Client: The target is a bacterial glycosyltransferase: MSNQVAAVVVTYNRKAILCQCLAAIHGQTRRPDRIIIMDNGSADGTYEELAAQGLLTADTVFVRFPRTGAPPGPSGRA
The starting nanobody is: QVQLVESGGGLVQAGGSLRLSCAASERLSGNYLMGWFRQAPGKEREFVAAIVLGSGSSDYADSVKGRFTISRDNNKNTISLQMNSLKPEDTAVYYCAAFDLSYDDDYYGDEAHWGQGTQVTVSS

The two are predicted to dock like this:
């Protein structure tokens, strides 16, 4: 836990560049234990493209943020 | 519940520096991602910087790379944002956020813990 290697990748409407970045990470001899994708509200189909290319591995966390000032409404979470 | 308190904001001249701090009300595990977001009047909230508490891995928005540095002090349950070479465009309310990354599924930022914000004003 405290010594796990993580890669943090920030993205916004750059799905092709993100796919290239993830492919490079997957090709490393020493891969990170976790890949954290910080999506700053993409509208270009970023998540769907990563899923289609098999780039959302079990070690990948996809974190989405709204572009508006208000967060999405509660869906039983509050 | 985890509570986050930002400090260190203020008024500074362009070219100056500020250091923001965010203290968590309790020790957070290494599976947390903590970060800084900012919102200027009339604009959407944007990501600034984030750090994984366990590993220290960090990343930045393109607009702040080379000028801002995020760091952690796990002994004090804090993260900091050193902001150098400040520009009027950096003027915003800066929010601290903490995300528990223990889950395997998609994670939405609306489940994060957020602070109240601290104002940073950069004058020309």
């Amino acid at each position: 836990m405290s010594n796990q290697v993580a890669a943090v990748v920030v993205t916004y409407n750059r799905k092709a560049i993100l796919c290239q970045c993830l492919a490079a990470i997957h090709g490393q001899t020493r891969r990170p234990d976790r890949i954290i994708i910080m999506d700053n509200g993409s509208a270009d189909g970023t998540y769907e493209e990563l899923a289609a290319q098999g780039l959302l591995t079990a070690d990948t966390v996809f974190v989405r943020f709204p572009r508006t000032g208000a967060p999405p409404g509660p869906s039983g979470r509050a | 519940q985890v509570q986050l308190v930002e400090s260190g904001g203020g008024l500074v001249q362009a070219g100056g520096s500020l250091r923001l701090s965010c203290a968590a009300s309790e020790r957070l595990s290494g599976n947390y991602l903590m970060g800084w977001f900012r919102q200027a009047p009339g604009k959407e909230r944007e990501f600034v910087a984030a750090i994984v508490l366990g590993s220290g891995s960090s990343d930045y928005a393109d607009s702040v790379k080379g000028r801002f540095t995020i760091s952690r002090d796990n002994n004090k349950n804090t993260i900091s944002l050193q902001m150098n070479s400040l520009k009027p465009e950096d003027t915003a309310v800066y929010y601290c956020a903490a995300f528990d990354l223990s889950y395997d599924d998609d994670y939405y930022g609306d489940e994060a813990h957020w602070g109240q914000g601290t104002q940073v004003t950069v004058s020309s």

Consultant: Every structure and outcome here is a computed prediction, with no measurement behind it.

Client: Numbering each chain sequentially, what does L101V in the binder's CDR3 do?

Consultant: Leu101 has no assignable contacts, because the starting design has no reliable pose. Computed binding is about the same, so the mutation is not kept. Val101 is modelled against target Ile36, with a backbone hydrogen bond to target Arg34, but these contacts bring no evident advantage.

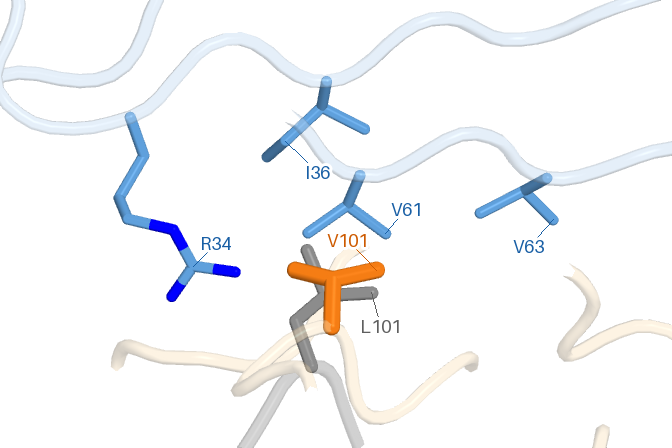
L101V, with the old side chain gray, the new one orange, and target Arg34, Ile36, Val61 and Val63 blue. These views use one predicted model apiece and draw its polar contacts as dashes; a bond that most other predictions lack is treated as absent in the text.

Client: What about L33I in CDR1?

Consultant: Leu33 likewise has no known partners. The prediction hardly moves, and the starting design remains the parent sequence. Rebranching this hydrophobic side chain still leaves the binder's placement uncertain.

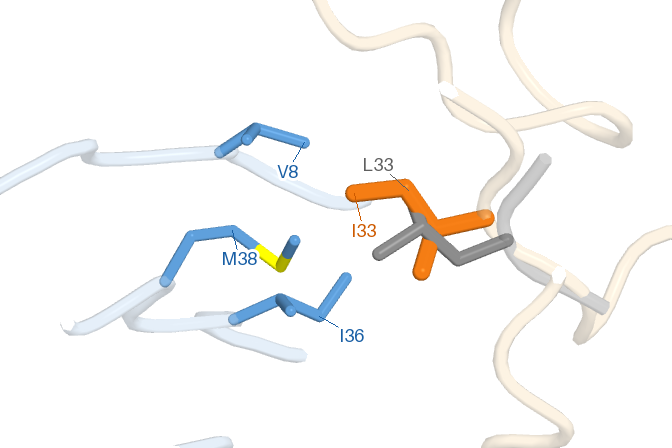
L33I, shown with target Val8, Ile36 and Met38.

Client: And Y107D/E111G in CDR3?

Consultant: Neither Tyr107 nor Glu111 can yet be placed on the target. The pair is predicted to be neutral and is dropped. With no dependable pose afterward either, it says little about these positions.

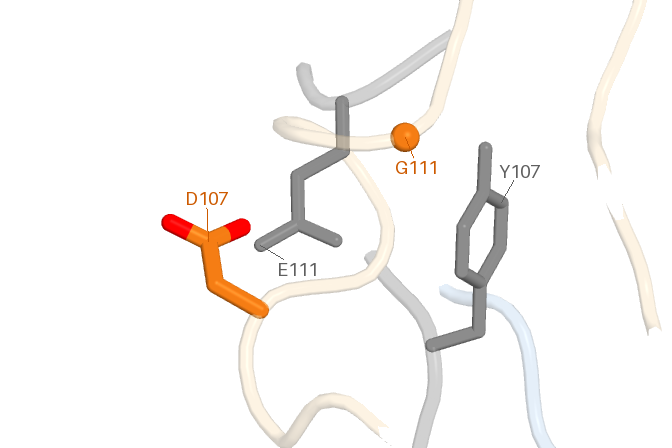
Y107D/E111G, with the old binder laid onto the new pose and no target residue close enough to draw.

Client: What happens with D106F, also in CDR3?

Consultant: Asp106 has no defined contacts. The mutation is predicted to stabilize the complex and enters the parent sequence. Phe106 lies against target Tyr47, Phe62 and Arg64. Two aromatic rings and an arginine offer broad surfaces for another ring, which probably anchors the loop as a small carboxylate cannot.

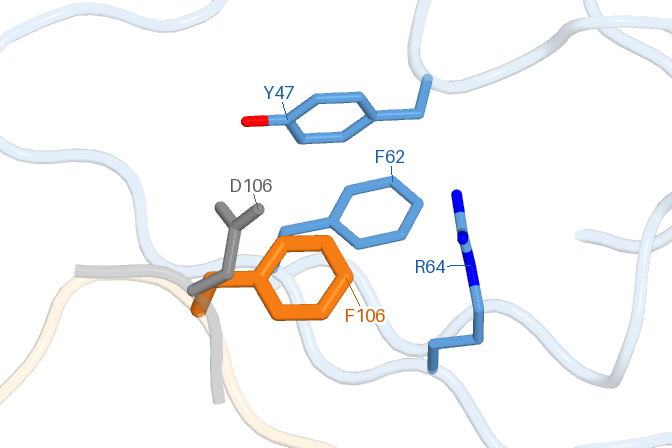
D106F, shown with target Tyr47, Phe62 and Arg64.

Client: How does F99W fare in that same loop?

Consultant: Phe99 touches target Val63. Expected affinity is essentially unchanged, so the parent sequence stays. The larger Trp99 reaches target Met38 as well as Val63, but that reach alone makes no clear difference.

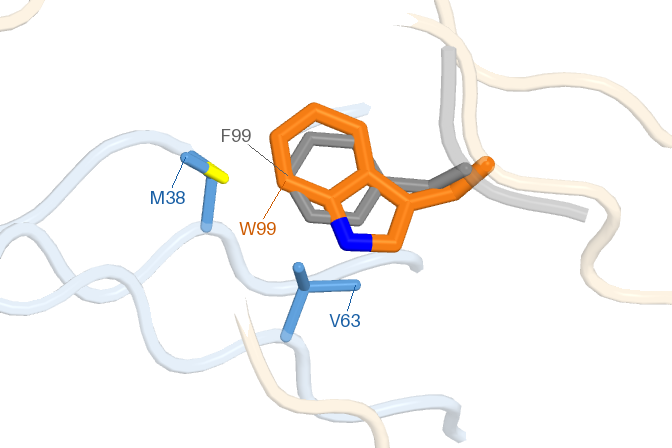
F99W beside target Met38 and Val63.

Client: What does V52F do in CDR2?

Consultant: Val52 rests on target Val8 and Ile36, both in strands. Computed binding goes down, and the mutation is set aside. The binder no longer has a reliable pose, perhaps because the ring is hard to accommodate in the interface as it stands.

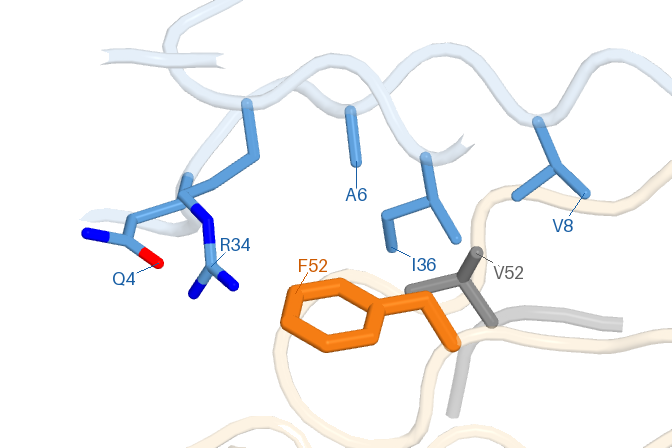
V52F, shown with target Ala6, Val8, Arg34 and Ile36.

Client: And L101E?

Consultant: Leu101 now sits against target Ile36, Val61 and Val63, with a backbone hydrogen bond to target Arg34. The predicted loss is large, so leucine stays. The variant cannot be placed with confidence. Burying a charge among those hydrophobic strand residues would likely cost it its water with little in return.

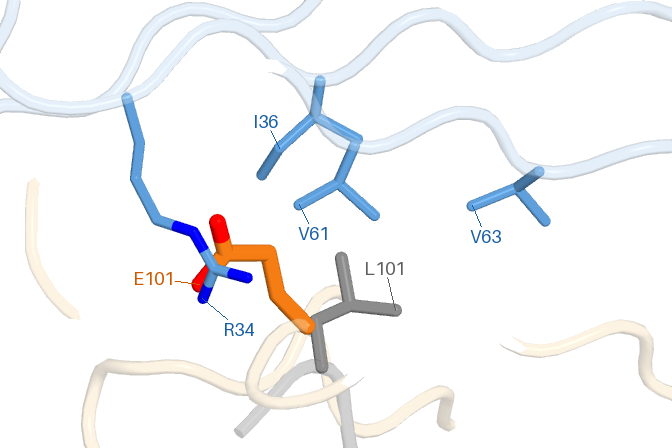
L101E laid onto the earlier design's pose, with target Arg34, Ile36, Val61 and Val63.

Client: What about G109F, further along CDR3?

Consultant: Gly109 shares a backbone-to-backbone hydrogen bond with target Arg64. The mutation is expected to reduce affinity and is discarded. Phe109 keeps that bond and adds target Phe65, Pro66 and Pro71. However, CDR2 rearranges: binder Asp59 gains target Val8 while binder Val52 loses it, and binder Ser55 lets go of target Ala6. Making room for the ring may disturb the fit elsewhere.

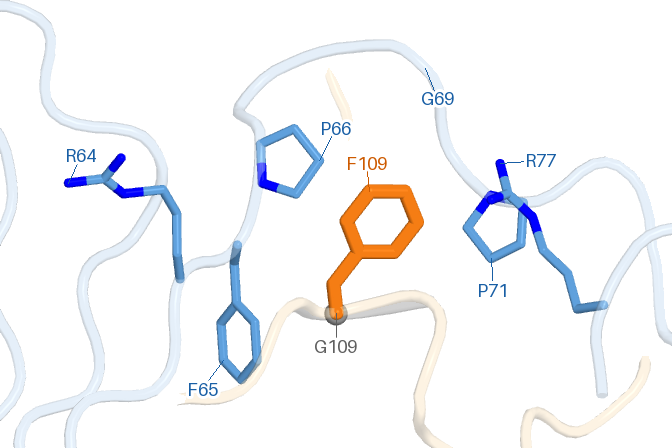
G109F near target Arg64, Phe65, Pro66 and Pro71.

Client: What comes of combining V52F/F99W?

Consultant: Val52 contacts target Val8 and Ile36, and Phe99 contacts target Val63. Together the mutations give a predicted gain, and both are carried forward. Phe52 covers target Ala6, Arg34 and Ile36, while Trp99 spans target Met38 and Val63. Binder Leu33 and Asp59 pick up target Ile36 and Val8 respectively, although binder Ser55 and Ser57 lose hydrogen bonds. Separately, one mutation is unfavorable and the other neutral, so the two rings probably support a seating that neither achieves alone.

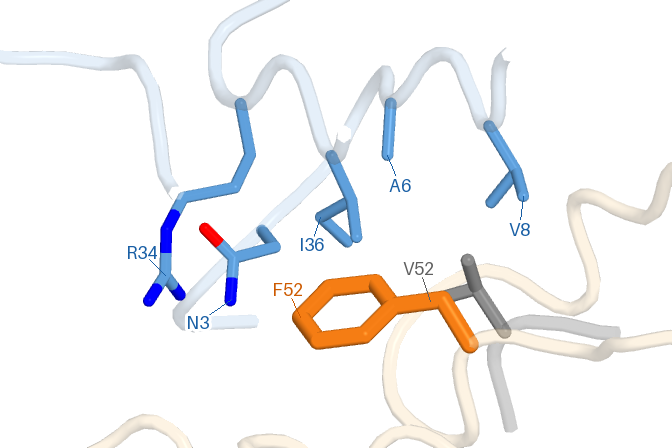
V52F from the double mutation, with target Ala6, Val8, Arg34 and Ile36.

Client: How does the round with G30Q/D105M/Y108Q go?

Consultant: Gly30 in CDR1 has no lasting contact, Asp105 pairs its backbone with that of target Phe62, and Tyr108 only grazes target Arg64. Computed binding stays about level, and none is kept. Met105 retains the backbone bond and adds target Ala58, while the glutamines engage no more than their predecessors. A main-chain bond can survive a side-chain swap, which may explain the tolerance at 105.

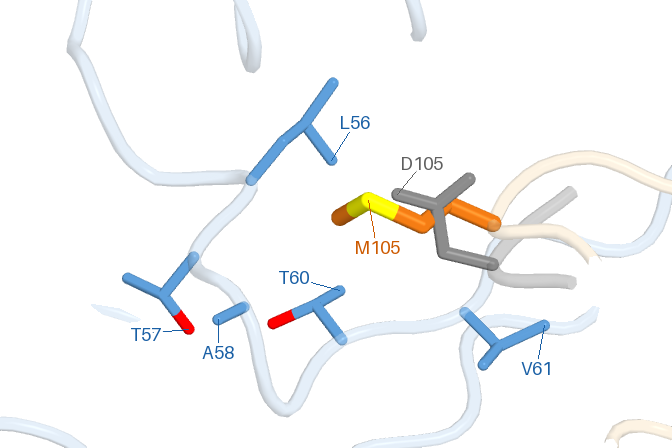
D105M, shown with target Leu56, Thr57, Ala58, Thr60 and Val61.

Client: And S57W in CDR2?

Consultant: Ser57 touches target Ala6 and hydrogen-bonds to its backbone. Tryptophan is predicted to destabilize the complex, so serine remains. Trp57 spreads over target Ala6, Ala7 and Val8 but lacks the hydrogen bond. A small polar group seems to suit this stretch of strand better than extra bulk.

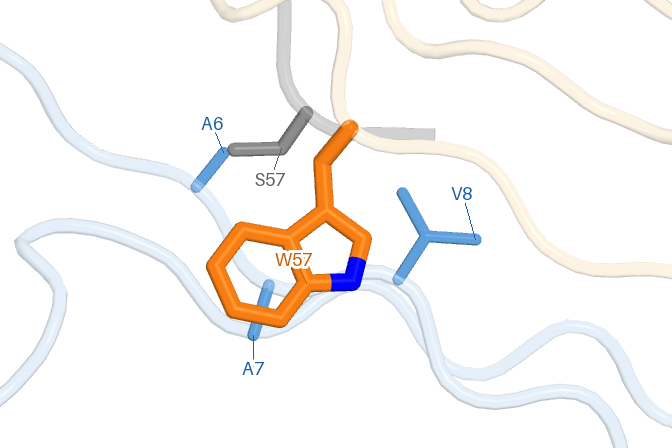
S57W alongside target Ala6, Ala7 and Val8.

Client: What does D104Y/D110E/E111D do to CDR3?

Consultant: Asp104 just brushes target Val61, while Asp110 and Glu111 have no consistent partners. Computed binding goes up, and all three join the parent sequence. Tyr104 leans on target Arg77, Asp111 forms a salt bridge with that same arginine, and Glu110 forms one with target Arg67, which binder Tyr108 now also touches. The acids keep their charge but change length, plausibly aligning better with these loop arginines. No single mutation can be given the credit.

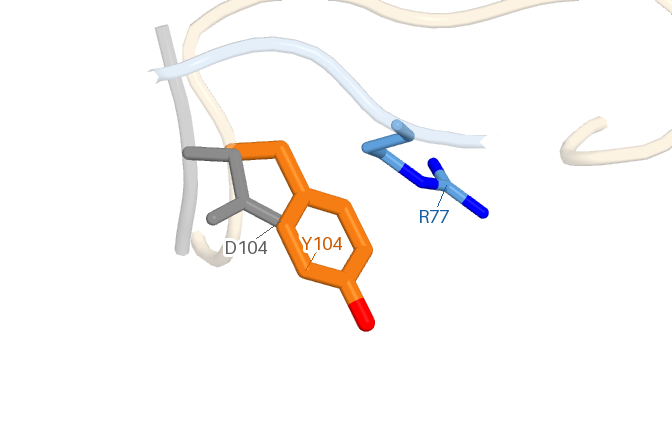
D104Y from the triple mutation, with target Arg77.

Client: What if F106D restores the original aspartate?

Consultant: Phe106 is surrounded by target Tyr47, Phe62, Arg64 and Pro72. The reversal brings a predicted loss and is not adopted. Of those partners Asp106 retains only Tyr47, and the bridge from binder Glu110 to target Arg67 disappears. This supports the idea that the ring anchors CDR3.

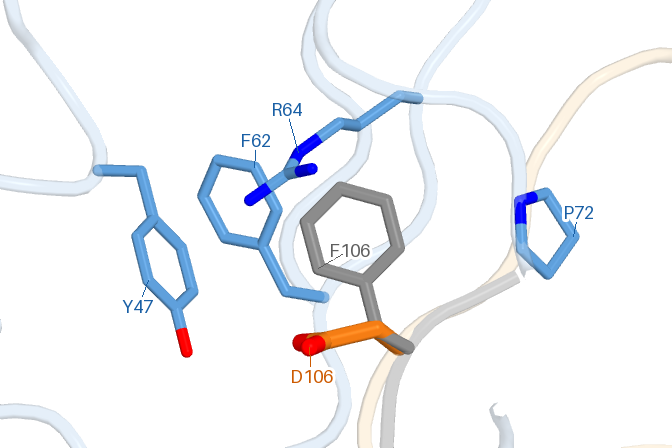
F106D among target Tyr47, Phe62, Arg64 and Pro72.

Client: How about W99Y?

Consultant: Trp99 currently rests on target Val63. Tyrosine is expected to reduce affinity, so tryptophan is retained. Tyr99 still touches that valine, so the local contacts do not explain the result. Binder Tyr108 loses target Arg64 and binder Glu110 loses its salt bridge, suggesting that the larger ring helps position the loop.

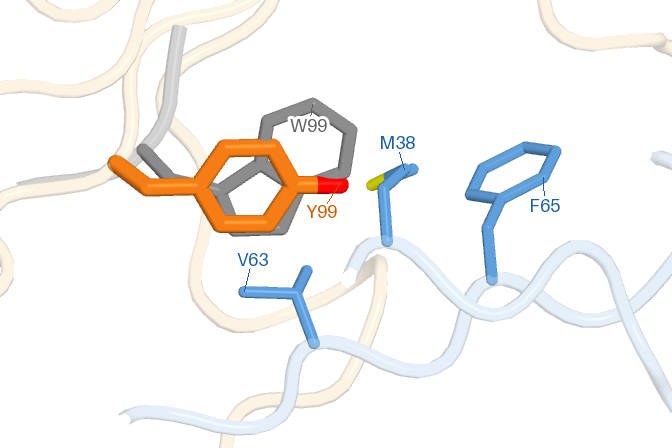
W99Y, shown with target Met38, Val63 and Phe65.

Client: And F52V/W99F/F106D together?

Consultant: Phe52 contacts target Ala6, Arg34 and Ile36, Trp99 meets target Val63, and Phe106 occupies the patch around target Tyr47 and Phe62. Computed binding falls sharply, and the parent sequence stands. No reliable pose remains. The residues facing the arginines apparently cannot hold the binder in place without this aromatic set, though this round does not separate their shares.

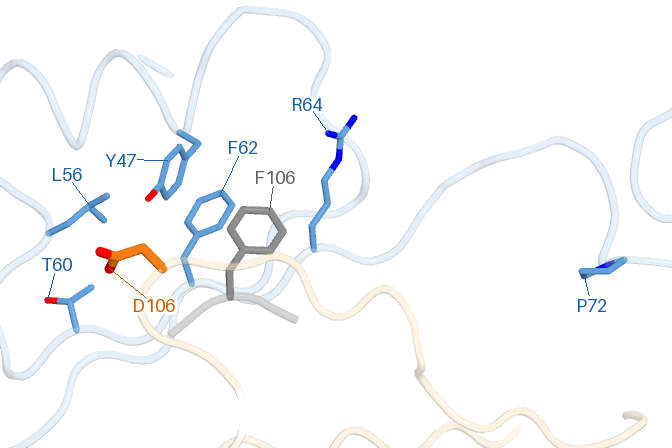
F106D from the triple mutation, with target Tyr47, Phe62, Arg64 and Pro72.

Client: What does Y107W do?

Consultant: Tyr107 lies over target Val61 and Val63, and its backbone pairs with those of target Phe62 and Arg64. The mutation is predicted to destabilize the complex and is left out. Trp107 keeps the backbone bonds and target Val63 but loses Val61. Binder Phe37 also loses target Met38, and binder Glu110 trades its salt bridge for other contacts. The bulkier ring probably fits this strand less neatly.

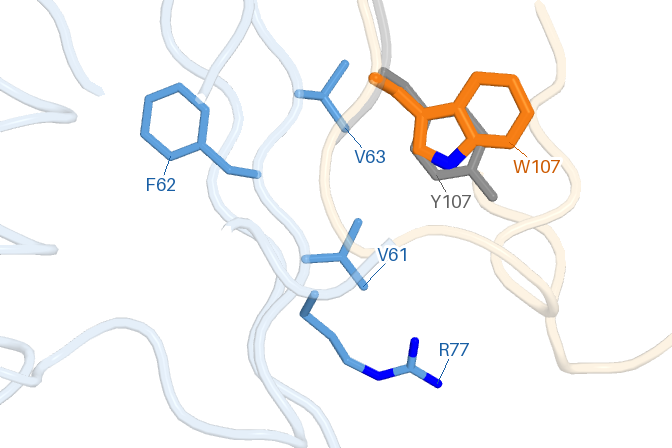
Y107W beside target Val61, Phe62, Val63 and Arg77.

Client: And D111A?

Consultant: Asp111 makes a salt bridge with target Arg77. Alanine gives a large predicted loss, so aspartate stays. Ala111 finds no stable partner and the pose shifts: target Arg67 leaves binder Tyr108 and Glu110 for framework Glu44 and Arg45, and binder Phe106 loses target Pro72. The charge pair likely helps orient the whole loop in this parent sequence.

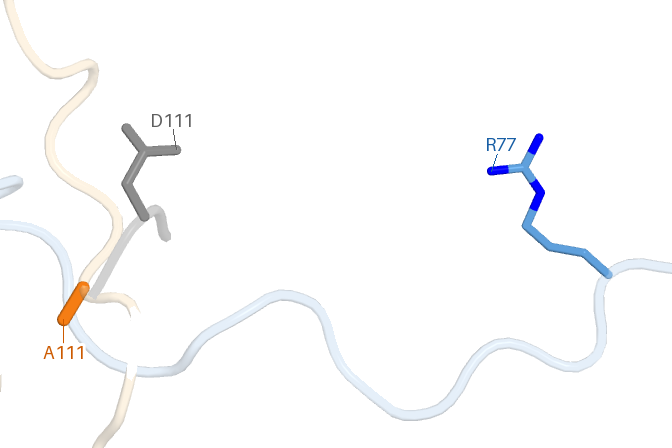
D111A, shown with target Arg77.

Client: Which design is best overall?

Consultant: The one carrying V52F/F99W/D104Y/D106F/D110E/E111D. It has a confidently modelled interface and a large predicted gain over the start. Its sequence is: QVQLVESGGGLVQAGGSLRLSCAASERLSGNYLMGWFRQAPGKEREFVAAIFLGSGSSDYADSVKGRFTISRDNNKNTISLQMNSLKPEDTAVYYCAAWDLSYYDFYYGEDAHWGQGTQVTVSS

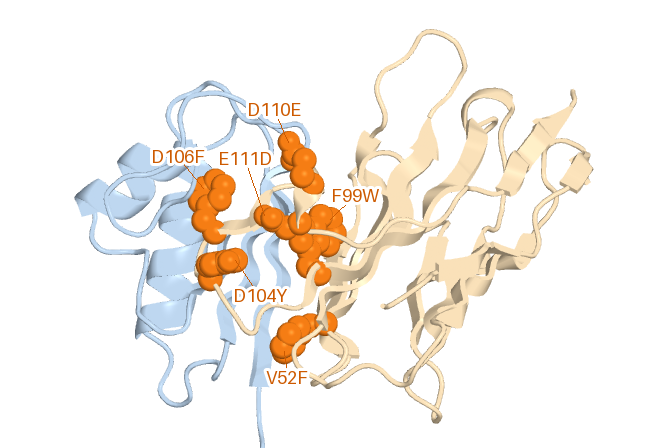
The whole final complex, with the target pale blue, the binder pale orange and side chains that differ from the start as orange spheres.

Client: So what does this target want from a binder?

Consultant: The predictions favor hydrophobic cover for its strands and acids for its loop arginines. On the binder, that means Phe106 against target Tyr47, Phe62 and Arg64, Leu101 against target Ile36 and Val61, and Phe52 together with Trp99 over target Ile36 and Val63. Binder Asp111 should meet target Arg77. Binder Tyr104 and Glu110 also engage the arginines, though their individual value is untested.

The model also pairs the backbones of binder Asp105, Tyr107 and Gly109 with target Phe62 and Arg64, and uses framework Phe37, Phe47 and Trp114 to cover the area around target Met38 and Phe65.

The predictions argue against an acid at binder position 101 or 106, bulky rings at 57 or 109, tyrosine at 99, tryptophan at 107, alanine at 111, and Phe52 without Trp99. They favor added bulk only where it suits the fit of the whole interface.